The binder covers a helical, largely hydrophobic surface of the regulatory protein YlbF from Brevibacillus, where leucines, alanines and aromatic rings lie among a few charged side chains. All structures and binding effects described here are inferred by computation, not observed.

Target sequence: MIDIPSELDMASLLYEADHLAIMINESQEVNDYLQTKQAMENDEKVLLYIQRFERKKLDYEEVQRFGKYHPDFHKVMAEIRELKQSYEALPTVREFKKAEASLDQLLYQVGRVIADSVSESVKVPSNNPIMEAMASGCGTGGSCGCGNKEKKHA

Starting binder, 70 residues: ESMLEKRAKENIKIAEELVKEKEKKGGKSKKEKERIAIQKEVLKKYKEKAEKGENFINAYLIGFVIILAN

This is the structural model for those sequences.
């Protein structure tokens, strides 16, 4: 029985991951991400919207506890929606979101290369439905169900 | 906190849970214990870096690799 040395495999994986992280940190996608994030954080308009979101977050939590019976339910929901649209329309936020998406796609492609190497090691069926299933599930940010409310606090 | 930073922290969290389950359930071979200890040390290192908001790329990839390894 041939036992594959798991220590070597683990050390190789961690070394490769660290090396890829160094290469990614030197990429334009990371530079754009960091620069747009800093520009967004220095934008006074963004800071004001964040403060307004935090105030509305308290109102939202109160309304959510009562649901449709709360007299301000539709007003609060409309205000949150409008605030989110205005926030996302800010140029610094738009540029950050674009840079974030580009970086996310780069990380996804790197992860697929790693996963393909694992599949090649297995070398059994040539097709990889697991990687395709993971790619469709993981590639969308892990949102398999549409019930995620992640945008409400971003 | 961006979506990617949250993803990096989630990968670390998932990897920690997997390592804990392996440690609790595992056969406790000497090689398995060493592998678990290495994973725990690396996860701790990059969890601290991710919380500083720096090197979230490393935390993301290390967590992802550990999740793939198990």
């Amino acid at each position: 029985m041939i036992d594959i040395p798991s220590e070597l495999d683990m050390a190789s994986l961690l070394y490769e991951a660290d090396h890829l992280a160094i290469m990614i940190n030197e990429s334009q996608e990371v530079n754009d991400y960091l620069q747009t994030k800093q520009a967004m954080e220095n934008d006074e308009k963004v800071l004001l919207y964040i403060q307004r979101f935090e105030r509305k977050k308290l109102d939202y939590e109160e309304v959510q506890r009562f649901g449709k019976y709360h007299p301000d339910f539709h007003k609060v929901m409309a205000e949150i929606r409008e605030l989110k649209q205005s926030y996302e329309a800010l140029p610094t936020v738009r540029e950050f979101k674009k840079a974030e998406a580009s970086l996310d796609q780069l990380l996804y492609q790197v992860g697929r290369v790693i996963a393909d190497s694992v599949s090649e090691s297995v070398k059994v069926p040539s097709n990889n439905p697991i990687m395709e299933a993971m790619a469709s599930g993981c590639g969308t940010g892990g949102s398999c169900g549409c019930g995620n409310k992640e945008k409400k606090h971003a | 906190e961006s979506m990617l930073e949250k993803r990096a922290k989630e990968n670390i969290k998932i990897a920690e849970e997997l390592v804990k389950e392996k440690e609790k359930k595992g056969g406790k071979s000497k090689k398995e214990k060493e592998r678990i200890a290495i994973q725990k040390e690396v996860l701790k290192k990059y969890k601290e870096k991710a919380e500083k908001g720096e090197n979230f790329i490393n935390a993301y990839l290390i967590g992802f690799v550990i999740i793939l390894a198990n």

The binder's third helix lies along this surface, flanked by its N-terminus and second helix. Each design is compared with the parent, the best binder up to that point.

With threonine in place of the binder's Ser2, predicted binding is essentially unchanged, and the parent stays. Both residues of this N-terminal loop hydrogen-bond to target Tyr33 and rest against Phe96. Threonine also reaches target Lys37, to no evident benefit here.

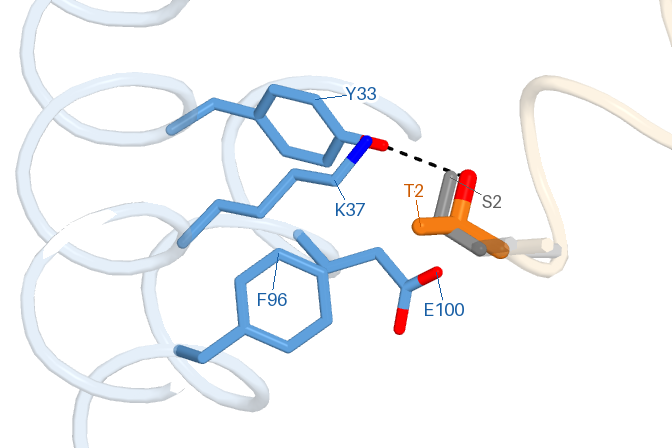
Threonine (orange) in place of Ser2 (gray), with target Tyr33, Lys37, Phe96 and Glu100 (blue). Throughout, dashed lines are the polar contacts of just the one model drawn; only those that persist from model to model count as bonds in the text.

Proline in place of Lys6, asparagine in place of Gln39 and threonine in place of Tyr46 leave computed binding about level, so none is kept. Position 6 makes no lasting contact, and Asn39 still meets target Met10. Thr46 lacks the tyrosine's hydrogen bond to target Asp18, suggesting that bond is dispensable.

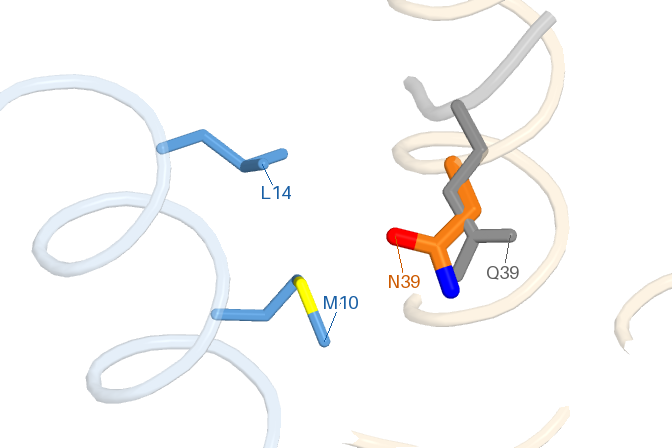
Asparagine in place of Gln39, with target Met10 and Leu14.

Serine in place of Asn55, glutamine in place of Asn58 and leucine in place of Ala69 are predicted to improve binding, giving a new parent. Ser55 only grazes target Asn25, as before, and Gln58 preserves the hydrogen bond to Asp18. Leu69, ending the third helix, packs against target Met10, which alanine hardly reached. That added hydrophobic contact may help, though the mutations are not tested separately.

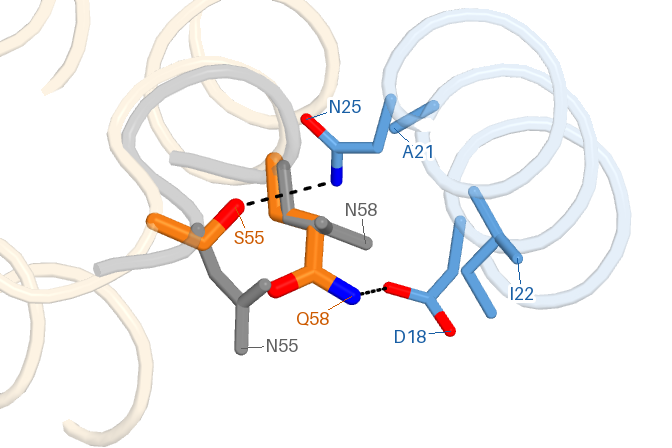
Glutamine in place of Asn58 and serine in place of Asn55, with target Asp18, Ala21, Ile22 and Asn25.

Predicted affinity increases with arginine in place of Lys13, methionine in place of Gln39 and alanine in place of Val42, and all three carry forward. Position 13 stays off the interface. In the second helix, Ala42 largely withdraws from target Leu14, while Met39 offers target Met10 a nonpolar partner, plausibly a better match than glutamine's amide.

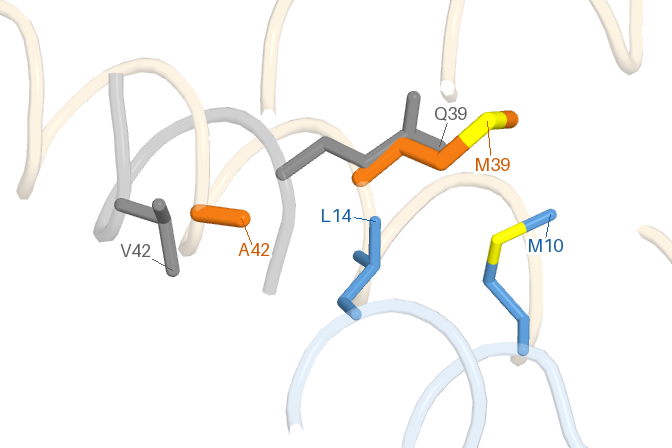
Methionine in place of Gln39 and alanine in place of Val42, with target Met10 and Leu14.

Threonine in place of Ser2 is tried on this parent, and computed binding goes up, so it is adopted. It again retains target Tyr33 and Phe96 and adds Lys37. These contacts do not explain why the same mutation was neutral earlier.

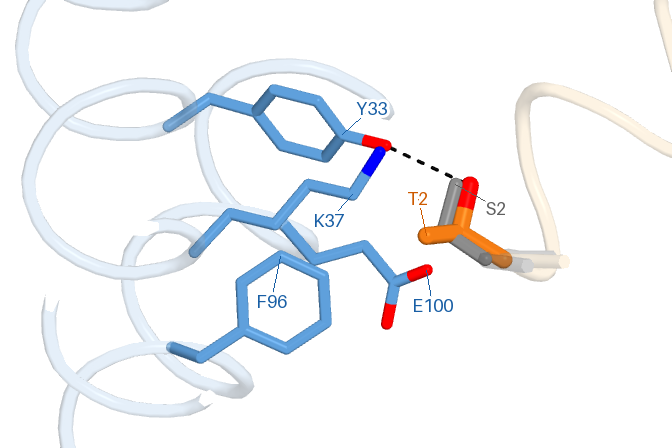
Threonine in place of Ser2, with target Tyr33, Lys37, Phe96 and Glu100.

Isoleucine in place of Ala50 is predicted to impair binding and is dropped. Neither side chain at this second-helix position steadily touches the target, yet binder Leu4 loses target Glu100, Leu103 and Asp104. The extra bulk may shift the binder's helices, outweighing a new hydrogen bond from Gln58 to target Asn25.

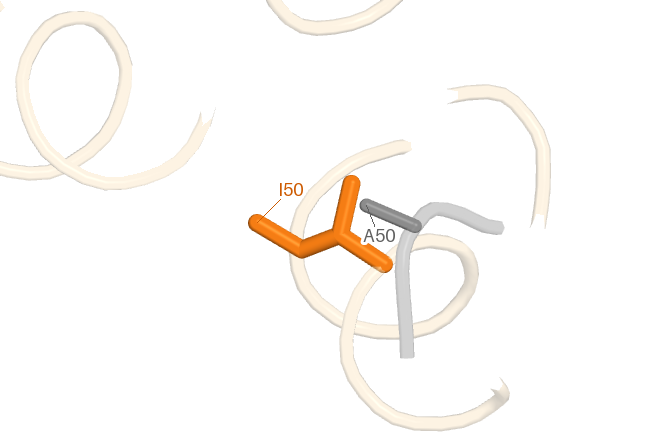
Isoleucine in place of Ala50, with no target residue near enough to show.

With glutamate in place of Arg35, valine in place of Phe56 and alanine in place of Asn70, the modelled interface deteriorates sharply, and the parent stands. Glu35 still meets target Met10, which the terminal Asn70 only brushed. Val56 loses the ring's contact with target Tyr33, and binder Thr2 stops packing there too. Lost aromatic packing is a likely contributor.

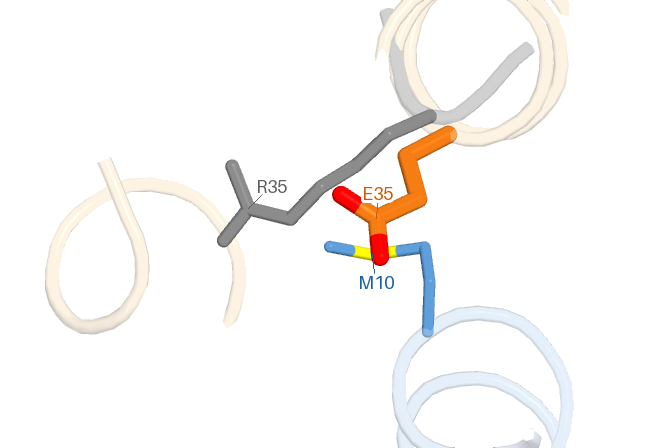
Glutamate in place of Arg35, with target Met10.

Glutamate in place of the binder's Lys25 leaves predicted affinity about the same and is not retained. This loop position has no stable target contact with either charge.

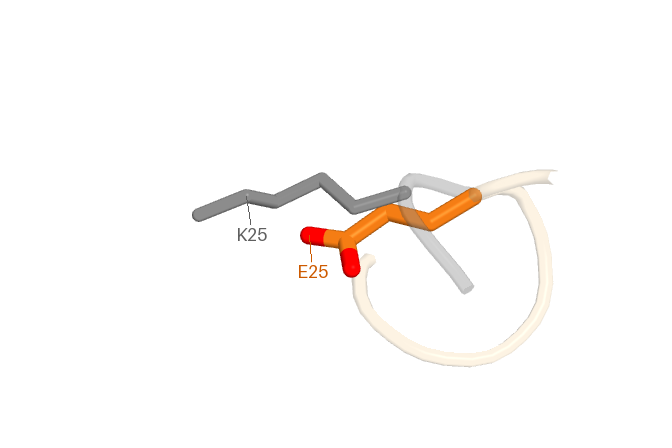
Glutamate in place of Lys25, with no target residue close by.

Lysine in place of Thr2, methionine in place of Ile57 and arginine in place of Ile62 reduce predicted binding drastically and are discarded. The binder can no longer be placed reliably, so the new contacts are unknown. Ile57 had filled a pocket lined by target Ala21, Ile24, Asn25, Val30, Leu103 and Leu107, and Ile62 had covered Leu14 and Ala17. A charge on that nonpolar patch could be costly, but any of the mutations may contribute.

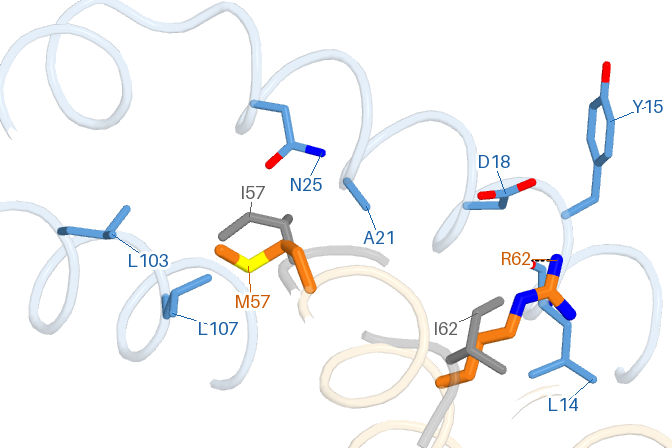
Methionine in place of Ile57 and arginine in place of Ile62, with target Leu14, Asp18, Ala21, Leu103 and Leu107.

Computed binding goes down with aspartate in place of Thr2 and leucine in place of Tyr60, and the parent remains. Asp2 keeps the hydrogen bond to target Tyr33 and forms a salt bridge with Lys37, but gives up threonine's packing. Leu60 scarcely reaches target Leu107, where tyrosine lay, and binder Met3 loses its backbone hydrogen bond to target Glu100. The salt bridge apparently cannot offset these losses.

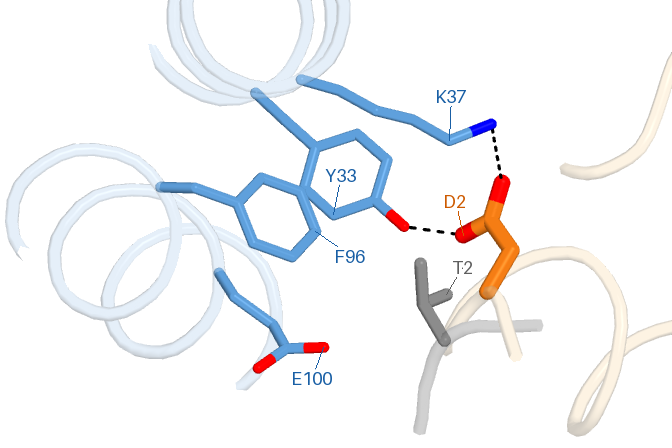
Aspartate in place of Thr2, with target Tyr33, Lys37, Phe96 and Glu100.

Glutamine in place of Arg7 and arginine in place of Val65 are predicted to impair binding severely, and neither is kept. Position 7 goes from no stable contact to skimming target Pro125 and Asn127. Where valine lightly touched target Leu14 and Ala17, Arg65 presses against Ala17 and Ile114, and binder Leu69 loses target Val118. A large charged group probably suits this hydrophobic stretch poorly.

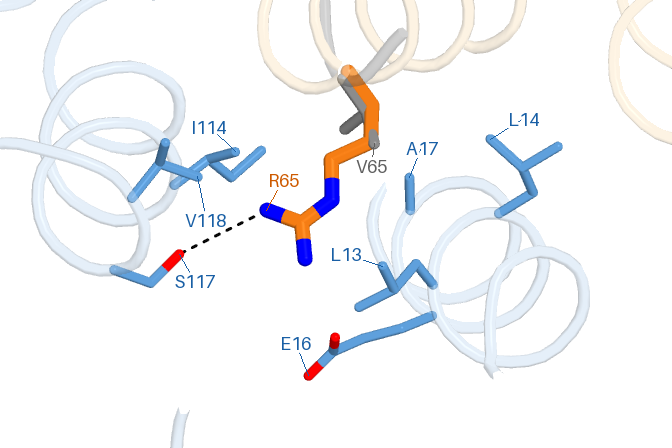
Arginine in place of Val65, with target Leu13, Leu14, Ala17, Ile114 and Val118.

With serine in place of Glu1 and leucine in place of the binder's Glu16, the modelled interface improves, and this design becomes the parent. Neither position steadily touches the target before or after, so contacts offer no explanation.

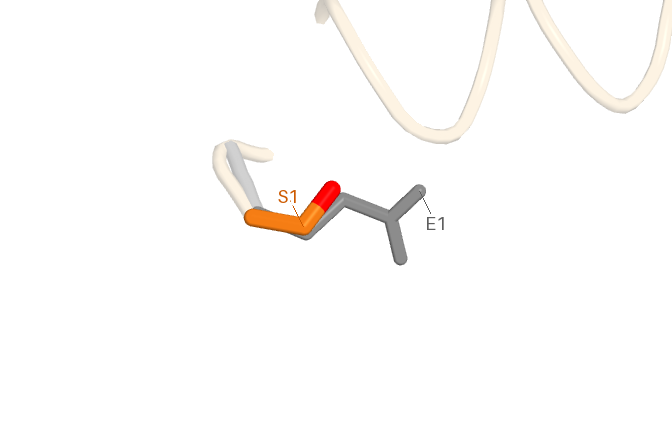
Serine in place of Glu1, with no target residue in range.

Phenylalanine in place of Ile57 causes a large drop in predicted affinity and is rejected. The ring keeps target Asn25, Val30 and Leu103 but loses Ala21, Ile24 and Leu107. Binder Glu5 also loses its salt bridge to target Lys37, and Ser55 its hydrogen bond to target Asn25. Since this is the only mutation, the pocket seems sensitive to shape as well as hydrophobicity.

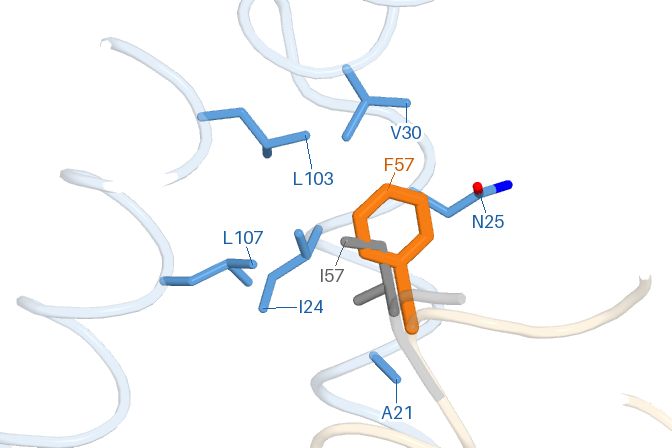
Phenylalanine in place of Ile57, with target Ala21, Ile24, Asn25, Val30, Leu103 and Leu107.

Predicted binding is reduced by isoleucine in place of Thr2 and lysine in place of Leu4, so the parent holds. Ile2 has no hydroxyl for target Tyr33 and hardly touches it. In the first helix, Lys4 forms a salt bridge with target Asp104 but abandons leucine's contacts with Glu100, Leu103 and Leu107, seemingly a poor trade.

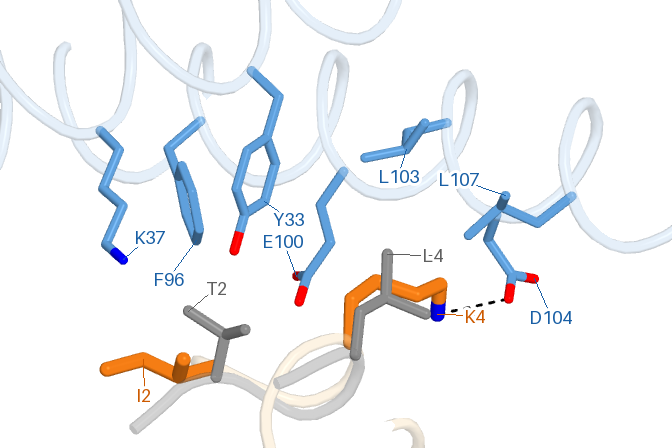
Lysine in place of Leu4 and isoleucine in place of Thr2, with target Tyr33, Glu100, Leu103, Asp104 and Leu107.

Phenylalanine in place of Tyr46 and isoleucine in place of Leu68 make little difference to computed binding and are not adopted. Phe46 lies against target Asp18 without the hydrogen bond, which again appears optional. Ile68 loses target Ala115 but still covers Ile114 and Val118.

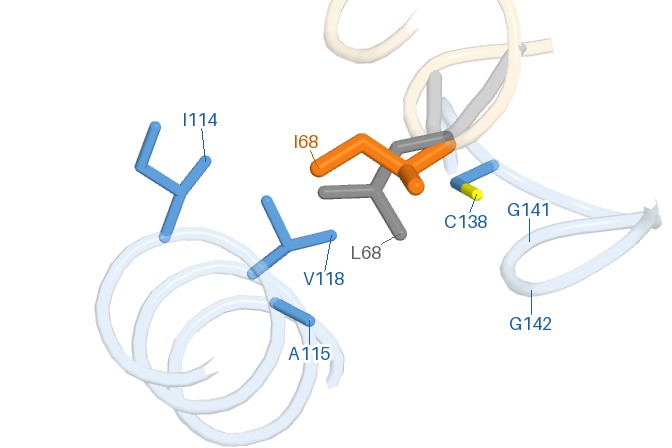
Isoleucine in place of Leu68, with the old binder overlaid on the new pose, near target Ile114, Ala115 and Val118.

With glutamate in place of Thr2, lysine in place of Arg7 and phenylalanine in place of Gln58, predicted affinity decreases steeply, and the mutations are dropped. Lys7 preserves the salt bridge that Arg7 makes with target Asp104 in this parent. Glu2 leaves target Tyr33, and Phe58 rests on Asp18, Ala21 and Ile22 but cannot hydrogen-bond to the aspartate. Losing both hydrogen bonds may account for the decline.

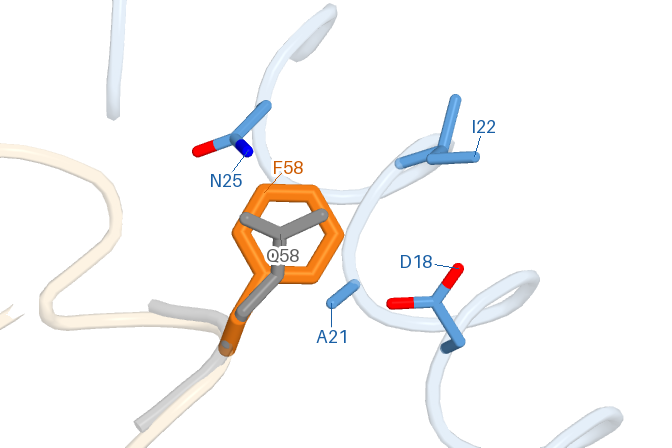
Phenylalanine in place of Gln58, with target Asp18, Ala21, Ile22 and Asn25.

Histidine in place of Ile62 and glutamine in place of Phe64 lower computed binding, leaving the parent in place. His62 hydrogen-bonds to the backbone of target Leu14 but loses Ala17, while Gln64 vacates the phenylalanine's site on Gly111 and Ile114. The third helix appears to need nonpolar coverage more than another hydrogen bond.

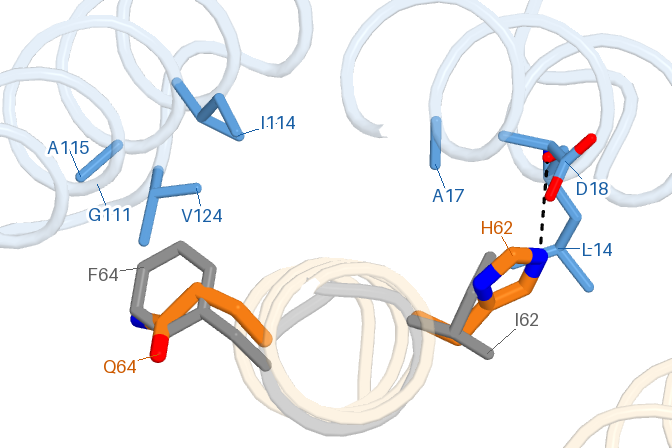
Histidine in place of Ile62 and glutamine in place of Phe64, with target Leu14, Ala17, Asp18, Gly111 and Ile114.

With valine in place of Ile62, predicted binding is about unchanged, and isoleucine stays. Valine only brushes target Leu14, Ala17 and Asp18, so tight packing seems unnecessary here, at least with a nonpolar residue.

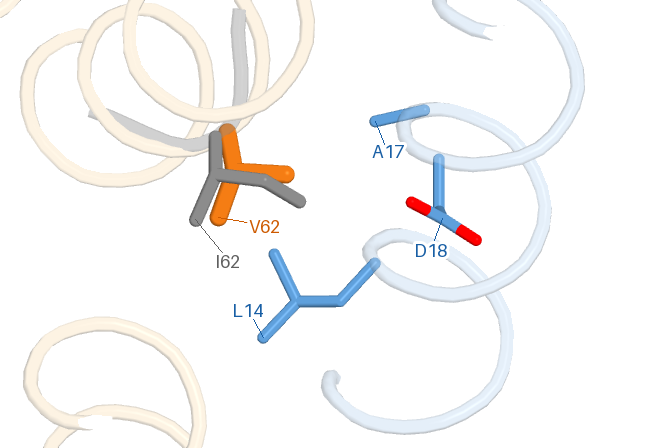
Valine in place of Ile62, with target Leu14, Ala17 and Asp18.

Serine in place of Thr2 and methionine in place of Leu61 leave the modelled interface about as good, and are not carried forward. Ser2 keeps the hydrogen bond to target Tyr33 but loses Lys37. Met61 keeps target Ala21 but loses Leu20. Both preserve the original chemistry, which may explain the tolerance.

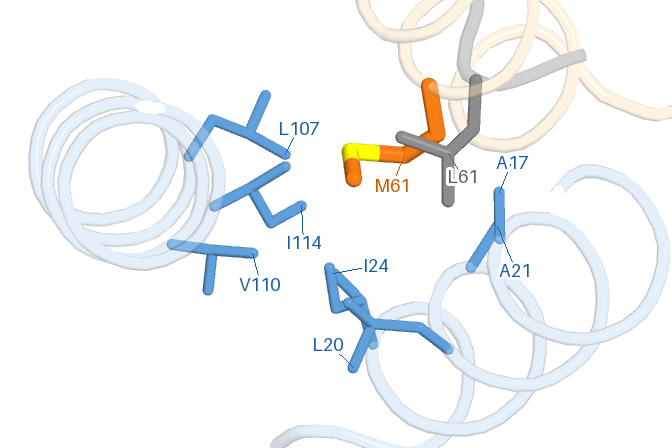
Methionine in place of Leu61, with target Ala17, Leu20, Ala21 and Ile24.

The best design is the parent that gained Ser1 and Leu16, and it also carries Thr2, Arg13, Met39, Ala42, Ser55, Gln58 and Leu69. Its interface is confidently modelled, and its predicted binding is far better than the starting binder's.

Final sequence: STMLEKRAKENIRIALELVKEKEKKGGKSKKEKERIAIMKEALKKYKEKAEKGESFIQAYLIGFVIILLN

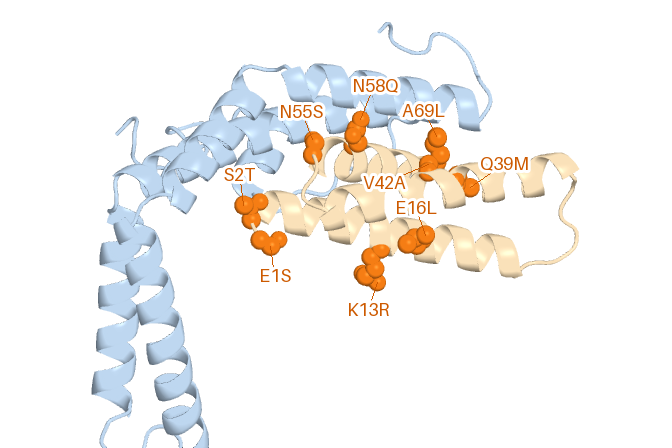
The final complex, with the target pale blue, the binder pale orange and side chains that differ from the start as orange spheres.

Against this target, the predictions favor a hydrophobic third helix. The clearest preference is for isoleucine over phenylalanine at binder position 57, in the pocket between target Ile24 and Leu107. Mostly from combined mutations, they also favor aromatic rings at 56, 60 and 64, and nonpolar side chains at 61, 62, 65 and 68, with Met39 and Leu69 against target Met10. At the N-terminus they favor Leu4 on target Leu103 and a small hydroxyl residue at 2 for Tyr33. An amide at 58 suits target Asp18, while the hydroxyl of binder Tyr46 appears optional. They argue against charges at 62 and 65, extra bulk at 50, and giving up hydrophobic packing for a salt bridge.